Substitutions in an antibody Fv modelled against an ASCH domain-containing protein

The target was an ASCH domain-containing protein from Alphaproteobacteria: MKSGKKDIELRLYDDKRKLIQIGDMIEFANFSDSRNTFCAEVVALHRAADFASLCQKIDCRRAGMESPEELIKVLAEFYPAERQKEFGVVGIEVKREE

The starting binder was an antibody Fv: VH: QVQLQESGPELVKPGASVKISCKASGYTLKYYGDSWVKQSNGKSLEWIGIIRSYNGKTNYNQKFKGKATLTVDQASSTAYMQLNSLTSEDSAVYYCVRIELMGKRKIYWGQGTTLTVSS VL: DIVLTQSPSSIYASLGERVTLTCKASQDNGVVLNWFQQKPGKSPKTLIYRTSDLADGVPSRFSGGGSGQDYSLTISSLEFEDIGIYYCLQTNYYPWTFGGGTRLEIK

Computed backbone of the complex, before any changes:
Amino acid sequence: MKSGKKDIELRLYDDKRKLIQIGDMIEFANFSDSRNTFCAEVVALHRAADFASLCQKIDCRRAGMESPEELIKVLAEFYPAERQKEFGVVGIEVKREE
Amino acid sequence: QVQLQESGPELVKPGASVKISCKASGYTLKYYGDSWVKQSNGKSLEWIGIIRSYNGKTNYNQKFKGKATLTVDQASSTAYMQLNSLTSEDSAVYYCVRIELMGKRKIYWGQGTTLTVSS
Amino acid sequence: DIVLTQSPSSIYASLGERVTLTCKASQDNGVVLNWFQQKPGKSPKTLIYRTSDLADGVPSRFSGGGSGQDYSLTISSLEFEDIGIYYCLQTNYYPWTFGGGTRLEIK
Repeated sequence: MKSGKKDIELRLYDDKRKLIQIGDMIEFANFSDSRNTFCAEVVALHRAADFASLCQKIDCRRAGMESPEELIKVLAEFYPAERQKEFGVVGIEVKREE
Repeated sequence: QVQLQESGPELVKPGASVKISCKASGYTLKYYGDSWVKQSNGKSLEWIGIIRSYNGKTNYNQKFKGKATLTVDQASSTAYMQLNSLTSEDSAVYYCVRIELMGKRKIYWGQGTTLTVSS
Repeated sequence: DIVLTQSPSSIYASLGERVTLTCKASQDNGVVLNWFQQKPGKSPKTLIYRTSDLADGVPSRFSGGGSGQDYSLTISSLEFEDIGIYYCLQTNYYPWTFGGGTRLEIK
């Protein structure tokens, strides 16, 4: 149930992500092998001011993280706090094609 | 590119059912939705629901659940809307509307189907 | 449901005039808005999708903008062929919802 059930993708809510609409089909790359991709339907957009706040809205295990502390630490390396403050953040909830 | 051709005008009696078709031609996208829109008195616009091309999944406006049924025939690239238990309140122009679900989300309108429910 | 409120309900403007129509969403939609035109007895014609993207075949005098709750459609120089009713439409959340329309007339 928990293992292998990542269904929320985490991003800055930048200009590119502001164009995502519920119902969109999005192609995602596998992080371990960028040549492997999958298509998924956007079923919800979970917006927050930063990833710490987002953890109060969603279960971080759905994003592939064991704890809120891990999520915040890992994502700060990709999305510094200044960038989170500038754009906000989004959890993109998806349902894979099948 | 994409052209939507709806079936012609319908004149029906109260209590009947009608099935309106919407045939798409031109470039066909893999991921799209076919929506239906009711326009009453040439002004009021209401979304009825959408059916997705790749899996047939539907979402309905709650107002139209039980009134409308959306289907698709992938082989003929034709979407259908059936309206049941017709009353004079169902008299309107009905549009099929195709939206891309990947890329730019372009929106295409059919020419409309006039439905008149008359005793 | 997201309520779209268009204003003004009617515009009377002169040829060549700059005209701006507005559409206000009842909440921060966080999404793109679509605009379409409908002339009497005709089917709708999409003008703008994704807030600012001009649809194929639409004259460059049309432009769209906005974000969050506040969106606009601008006609830089009004022409006779622009007479009609303009609607905004949001397609991000179900049910899809429409604005009430803005009627554009030329003096």

Binder residues are marked HC (heavy chain) or LC (light chain) and numbered sequentially along each chain; unmarked residues belong to the target. All structures and outcomes were computed, and none was confirmed by experiment.

The site combined hydrophobic and charged surfaces. The heavy chain covered strand residues M25 and C39 and engaged the acidic D24, E41 and E97. The light chain met helical L19, loop residues Q21 and I22, and strand residue R47. Each step modified the incumbent, the best design up to that point.

Step 1 introduced HC Y31G in CDR-H1, where the tyrosine lay against M25, C39 and E97 and hydrogen-bonded to E97. Built from the starting design, the variant was predicted to be much the weaker binder and was dropped. It could not be placed reliably on the target, probably because glycine offered neither a packing surface nor a hydroxyl.

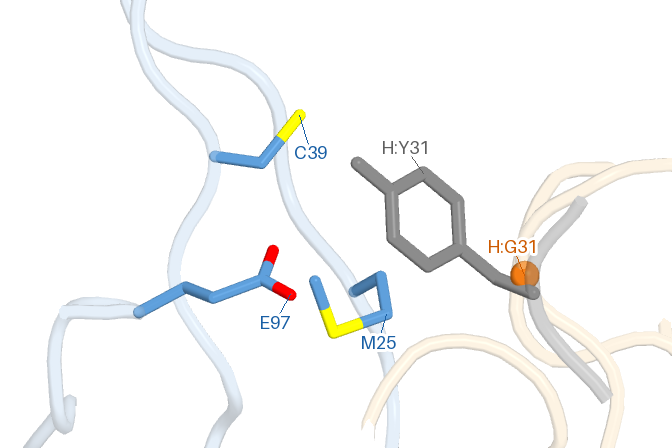
HC Y31G is shown with the old side chain in gray, the new residue in orange and target M25, C39 and E97 in blue. Only one of the repeated predictions is pictured each time, with dashes for its possible hydrogen bonds; a bond that most other predictions lack is treated as absent in the text.

Step 2 replaced the same tyrosine with a branched aliphatic residue, HC Y31I. In this variant the modelled interaction was greatly weakened, and tyrosine stayed. Again no dependable binding mode emerged. Hydrophobicity alone seemed insufficient, suggesting a need for the ring's reach, its hydroxyl or both.

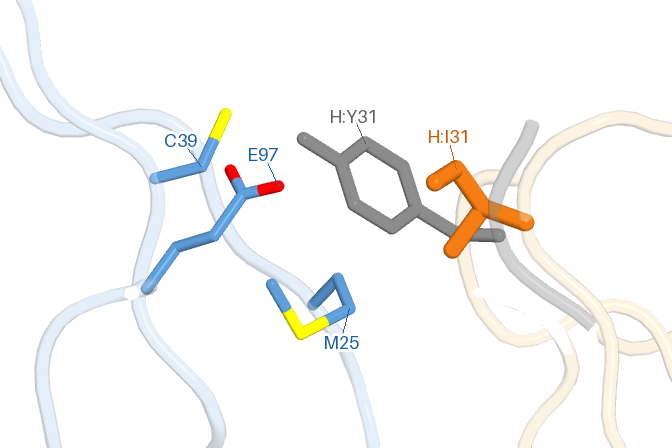
HC Y31I is overlaid on the earlier pose beside target M25, C39 and E97.

Step 3, LC D28E, lengthened the CDR-L1 aspartate that formed a salt bridge with R47. The substitution had no clear effect on predicted binding and was not kept. Glutamate made no persistent contact, while LC N92 gained a backbone-to-backbone hydrogen bond with I22. The bridge may have been dispensable, or its loss offset.

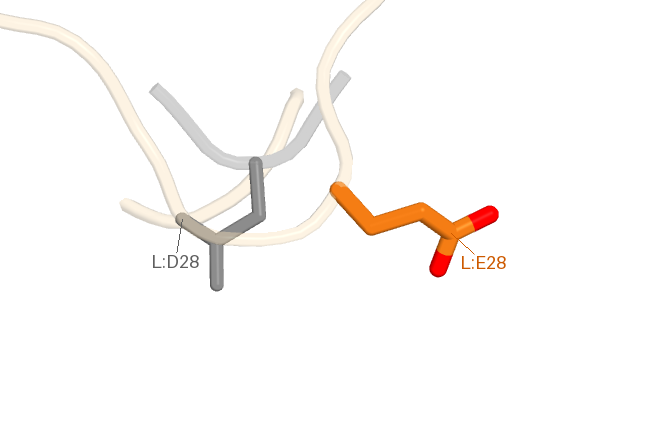
LC D28E is shown with the old binder overlaid on the new pose and no target residue near enough to draw.

Step 4, HC Y54F, removed the hydroxyl of a CDR-H2 tyrosine that rested on M25 and hydrogen-bonded to E41. The variant was expected to bind less tightly than the incumbent and was dropped. Its placement was uncertain, but loss of the E41 bond plausibly mattered in this background.

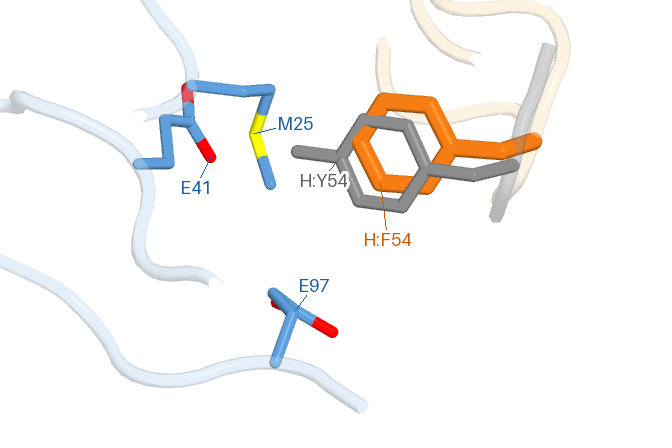
HC Y54F is shown with target M25, E41 and E97.

Step 5, LC T51N, changed a CDR-L2 threonine that had no consistent target contact. Applied to this binder, it was predicted to be beneficial, and the variant became the incumbent. Asparagine only grazed L19. Elsewhere, LC N29 gained a backbone hydrogen bond to R47, LC Y93 met L45, and LC N92 exchanged its hydrogen bond to I22 for one between backbones. HC R105 lost its packing against Q21 and D24. The benefit was probably indirect, arising from a shift in how the loops sat.

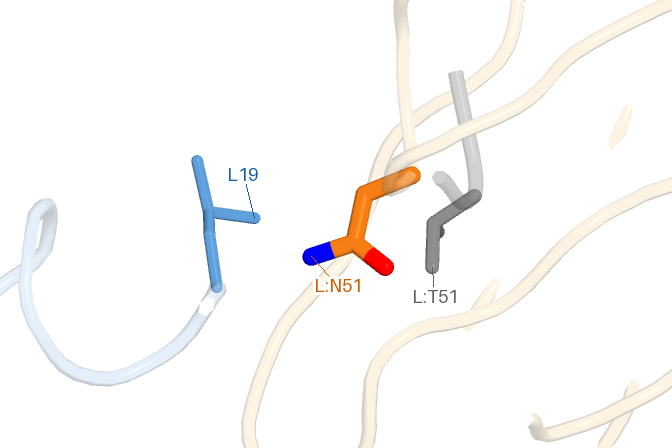
LC T51N is shown with target L19.

Step 6 introduced HC L101M in CDR-H3, where the leucine backbone hydrogen-bonded to that of M25. The variant was computed to be a far weaker binder than the incumbent and was discarded. It had no reliable orientation on the target. Methionine can make the same backbone bond, so the contacts did not explain the loss.

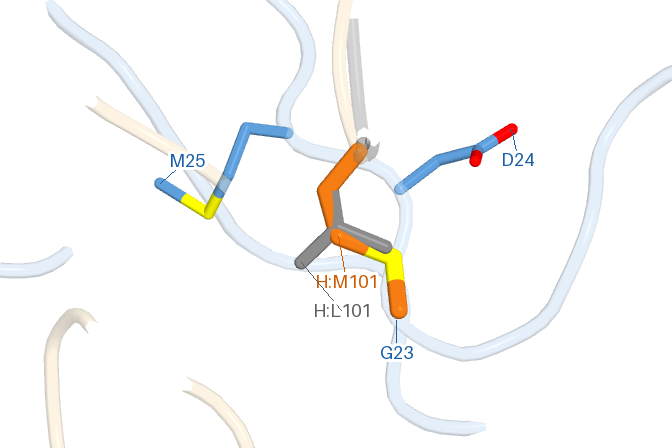
HC L101M is shown with target G23, D24 and M25.

Step 7, LC N92V, replaced the CDR-L3 asparagine that lay against Q21 and paired backbones with I22. The predicted interaction was strengthened, and valine was carried forward. Both contacts survived. HC R52 gained packing and a hydrogen bond at the G23 backbone, and HC R105 bonded to Q21, while the contacts of LC N29 with R47 and LC Y93 with L45 lapsed. Valine favors an extended backbone and may have steadied the pairing with I22.

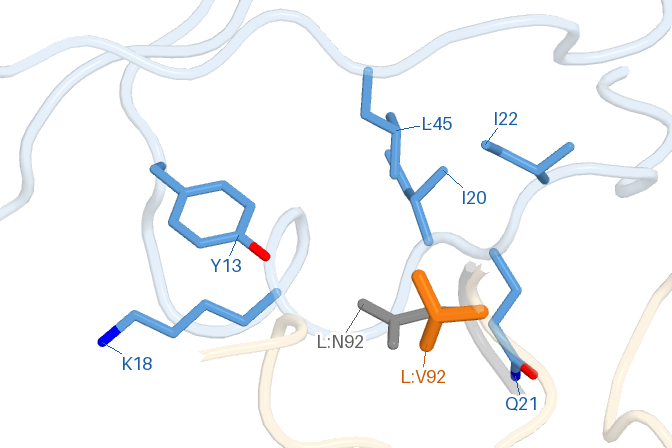
LC N92V is shown with target Y13, K18, I20, Q21, I22 and L45.

Step 8, LC Y94F, took the hydroxyl from a CDR-L3 tyrosine resting on I22. It left computed binding essentially unchanged and was not kept. Phenylalanine still covered I22, suggesting that the ring sufficed. HC Y54 regained a hydrogen bond to E41, while HC R52 lost its G23 contacts and its packing against E41.

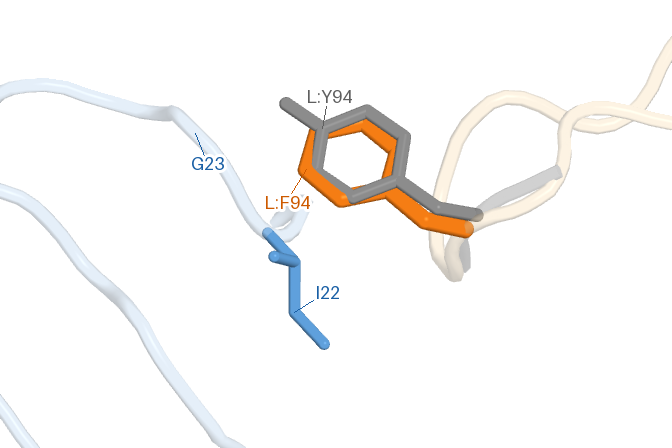
LC Y94F is shown with target I22 and G23.

Step 9, HC M102N, replaced the CDR-H3 methionine that pressed against M25. The variant was expected to bind far less tightly than the incumbent and was dropped. No trustworthy arrangement of the complex emerged. A short polar amide was probably a poor partner for the hydrophobic M25 side chain.

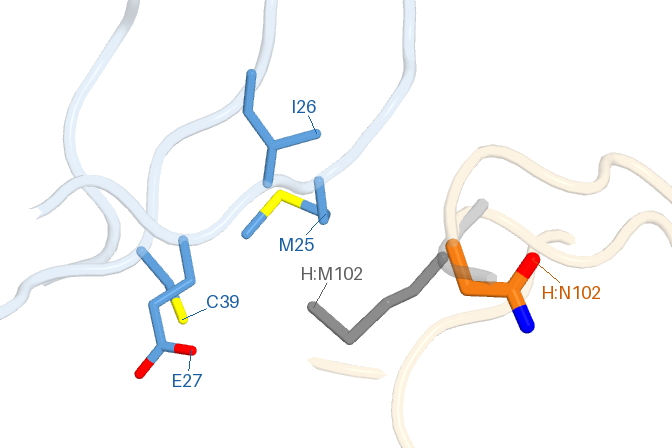
HC M102N is shown with target M25, I26, E27 and C39.

Step 10 introduced HC Y54N, at a tyrosine that in this incumbent only brushed E97. The substitution was predicted to be neutral, and tyrosine stayed. Asparagine also brushed E97, while HC K30 lost a salt bridge with E97 and HC R105 lost its hydrogen bond to Q21. Unlike in step 4, the tyrosine had no E41 bond to lose, which may explain the tolerance.

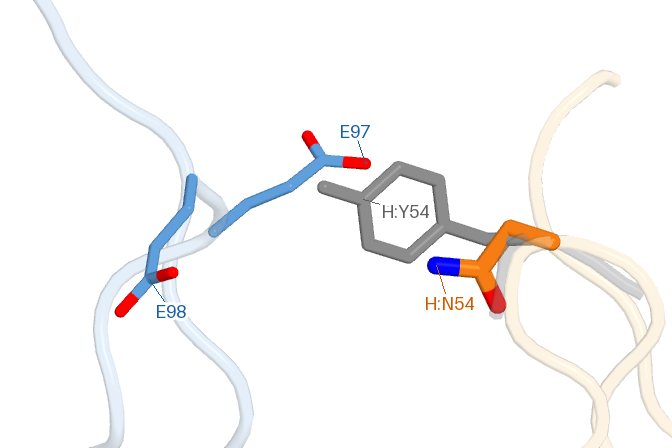
HC Y54N is shown with target E97 and E98.

Step 11 combined HC L101I/LC G30R/LC Y93I. The leucine paired backbones with M25, the CDR-L1 glycine lightly touched Y13, K18 and R47, and the CDR-L3 tyrosine lay on I22. The variant was predicted to be much the weaker binder and was discarded. Its position on the target was unresolved. Altered branching, crowding by arginine or loss of the ring could each have contributed, but none was isolated.

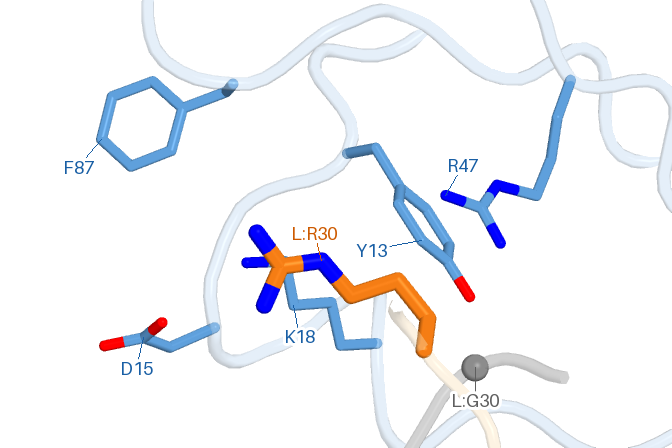
LC G30R is overlaid on the earlier pose beside target Y13, D15, K18, R47 and F87.

Step 12, LC T91S, trimmed a methyl group from the CDR-L3 threonine hydrogen-bonded to Q21. The modelled interaction was preserved, and the incumbent stood. Serine kept the bond, suggesting that the hydroxyl was the useful part. HC R105 gained packing against D24 and LC Y93 against L45, while HC R52 left G23 and HC R105 lost a bond to the I22 backbone.

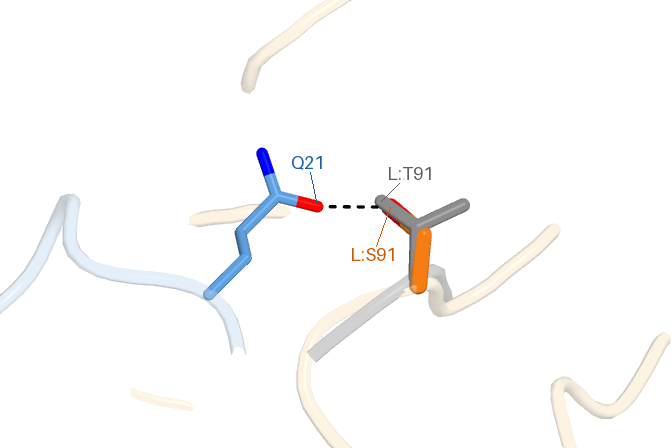
LC T91S is shown with target Q21.

Step 13 combined HC R52H/HC R105S/LC G30N. HC R52, in CDR-H2, contacted G23 and formed a salt bridge with E41. HC R105, in CDR-H3, bonded to Q21 and the I22 backbone and formed a salt bridge with D24. LC G30 skimmed Y13, K18 and R47. Together the substitutions improved predicted binding, and all were carried forward. HC H52 hydrogen-bonded to E41 and HC S105 to Q21, while LC N30 settled against Y13 and K18 and bonded to the K18 backbone. HC Y54 recovered its E41 bond, and LC D28 lost its bonds to R47. The new packing and hydrogen bonds may have outweighed the lost salt bridges, though no single substitution could be credited.

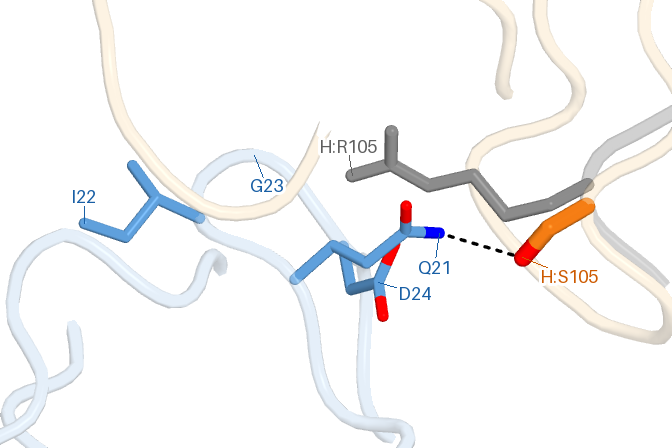
HC R105S is shown with target Q21, I22, G23 and D24.

Step 14 introduced HC L101M/S105R/K106P in CDR-H3. The leucine paired backbones with M25, the serine bonded to Q21, and the lysine had no lasting target contact. The variant was expected to bind far less tightly than the incumbent and was dropped. Methionine kept the backbone bond and met G23, while proline made no stable contact. Arginine lay against Q21 and D24, restored the D24 salt bridge and bonded to the L19 backbone. These added contacts did not explain the loss, though strain in the loop was possible.

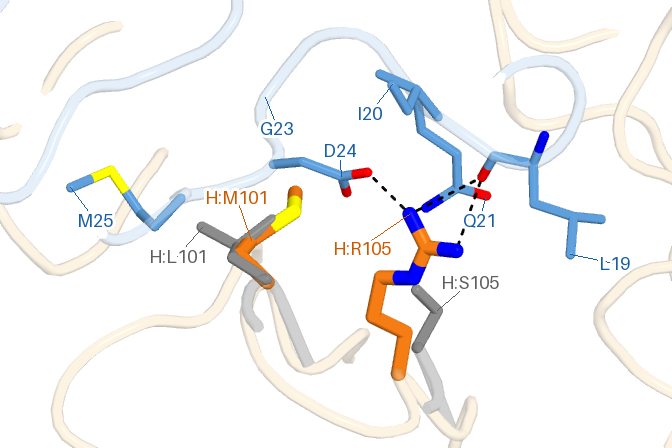
HC L101M/S105R is shown with target L19, I20, Q21, G23, D24 and M25.

Step 15 combined HC L101M/HC S105R/LC D28Y, changing the same partners of M25 and Q21 along with an aspartate that now only grazed R47. The set was predicted to be strongly detrimental and was not kept. Methionine retained the M25 bond and lay against G23 and D24, arginine formed a salt bridge with D24, and tyrosine scarcely reached R47. Every variant containing HC L101M had fared much worse, including the single substitution, making it the likeliest cause without clearing the others.

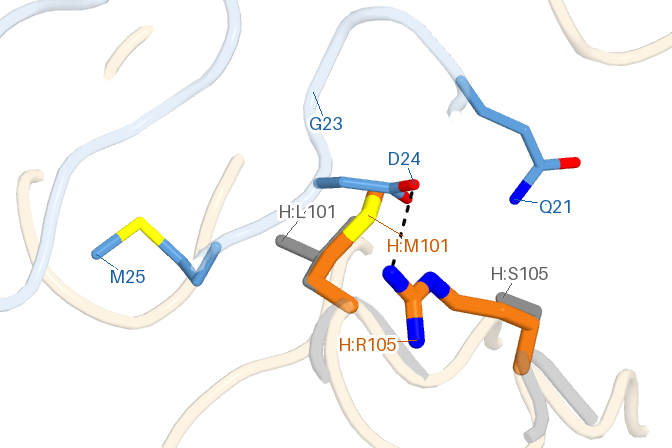
HC L101M/S105R is shown with target Q21, G23, D24 and M25.

The best design came from step 13 and carried HC R52H/R105S and LC G30N/T51N/N92V. Its interface was modelled with confidence, and it was predicted to bind far better than the start.

Final design: VH: QVQLQESGPELVKPGASVKISCKASGYTLKYYGDSWVKQSNGKSLEWIGIIHSYNGKTNYNQKFKGKATLTVDQASSTAYMQLNSLTSEDSAVYYCVRIELMGKSKIYWGQGTTLTVSS VL: DIVLTQSPSSIYASLGERVTLTCKASQDNNVVLNWFQQKPGKSPKTLIYRNSDLADGVPSRFSGGGSGQDYSLTISSLEFEDIGIYYCLQTVYYPWTFGGGTRLEIK

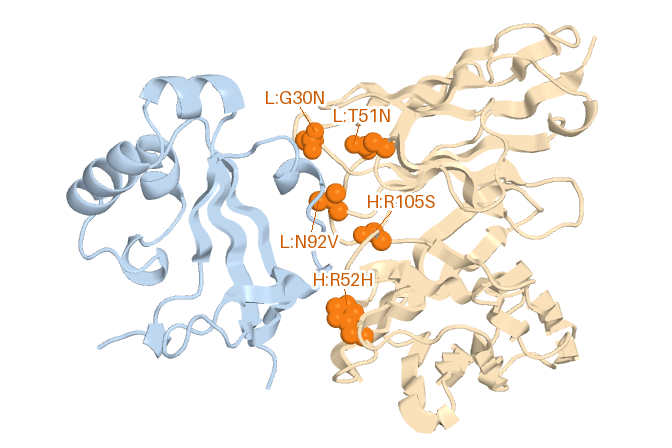
The final complex is shown with the target in pale blue, the binder in pale orange and side chains that differ from the start as orange spheres.

Around M25, the predictions favored tyrosine at HC 31, hydrophobic methionine at HC 102 and leucine at HC 101, whose backbone paired with the target strand. At E41, the preferred design used hydrogen bonds from HC H52 and HC Y54 and a salt bridge from HC K57, although the value of HC Y54 appeared to depend on context. Around Q21 and I22, the predictions favored valine at LC 92, and accepted either small hydroxyl residue at LC 91 and either tested aromatic at LC 94, beside LC Y93. LC V32 and LC R50 covered L19 but were never varied. Asparagine was favored at LC 51, while LC N30, HC H52 and HC S105 were supported only as a set. The predictions argued against removing the ring at HC 31, placing a short polar residue at HC 102 or replacing the leucine at HC 101, and gave no reason to pursue salt bridges with D24 or R47 for their own sake.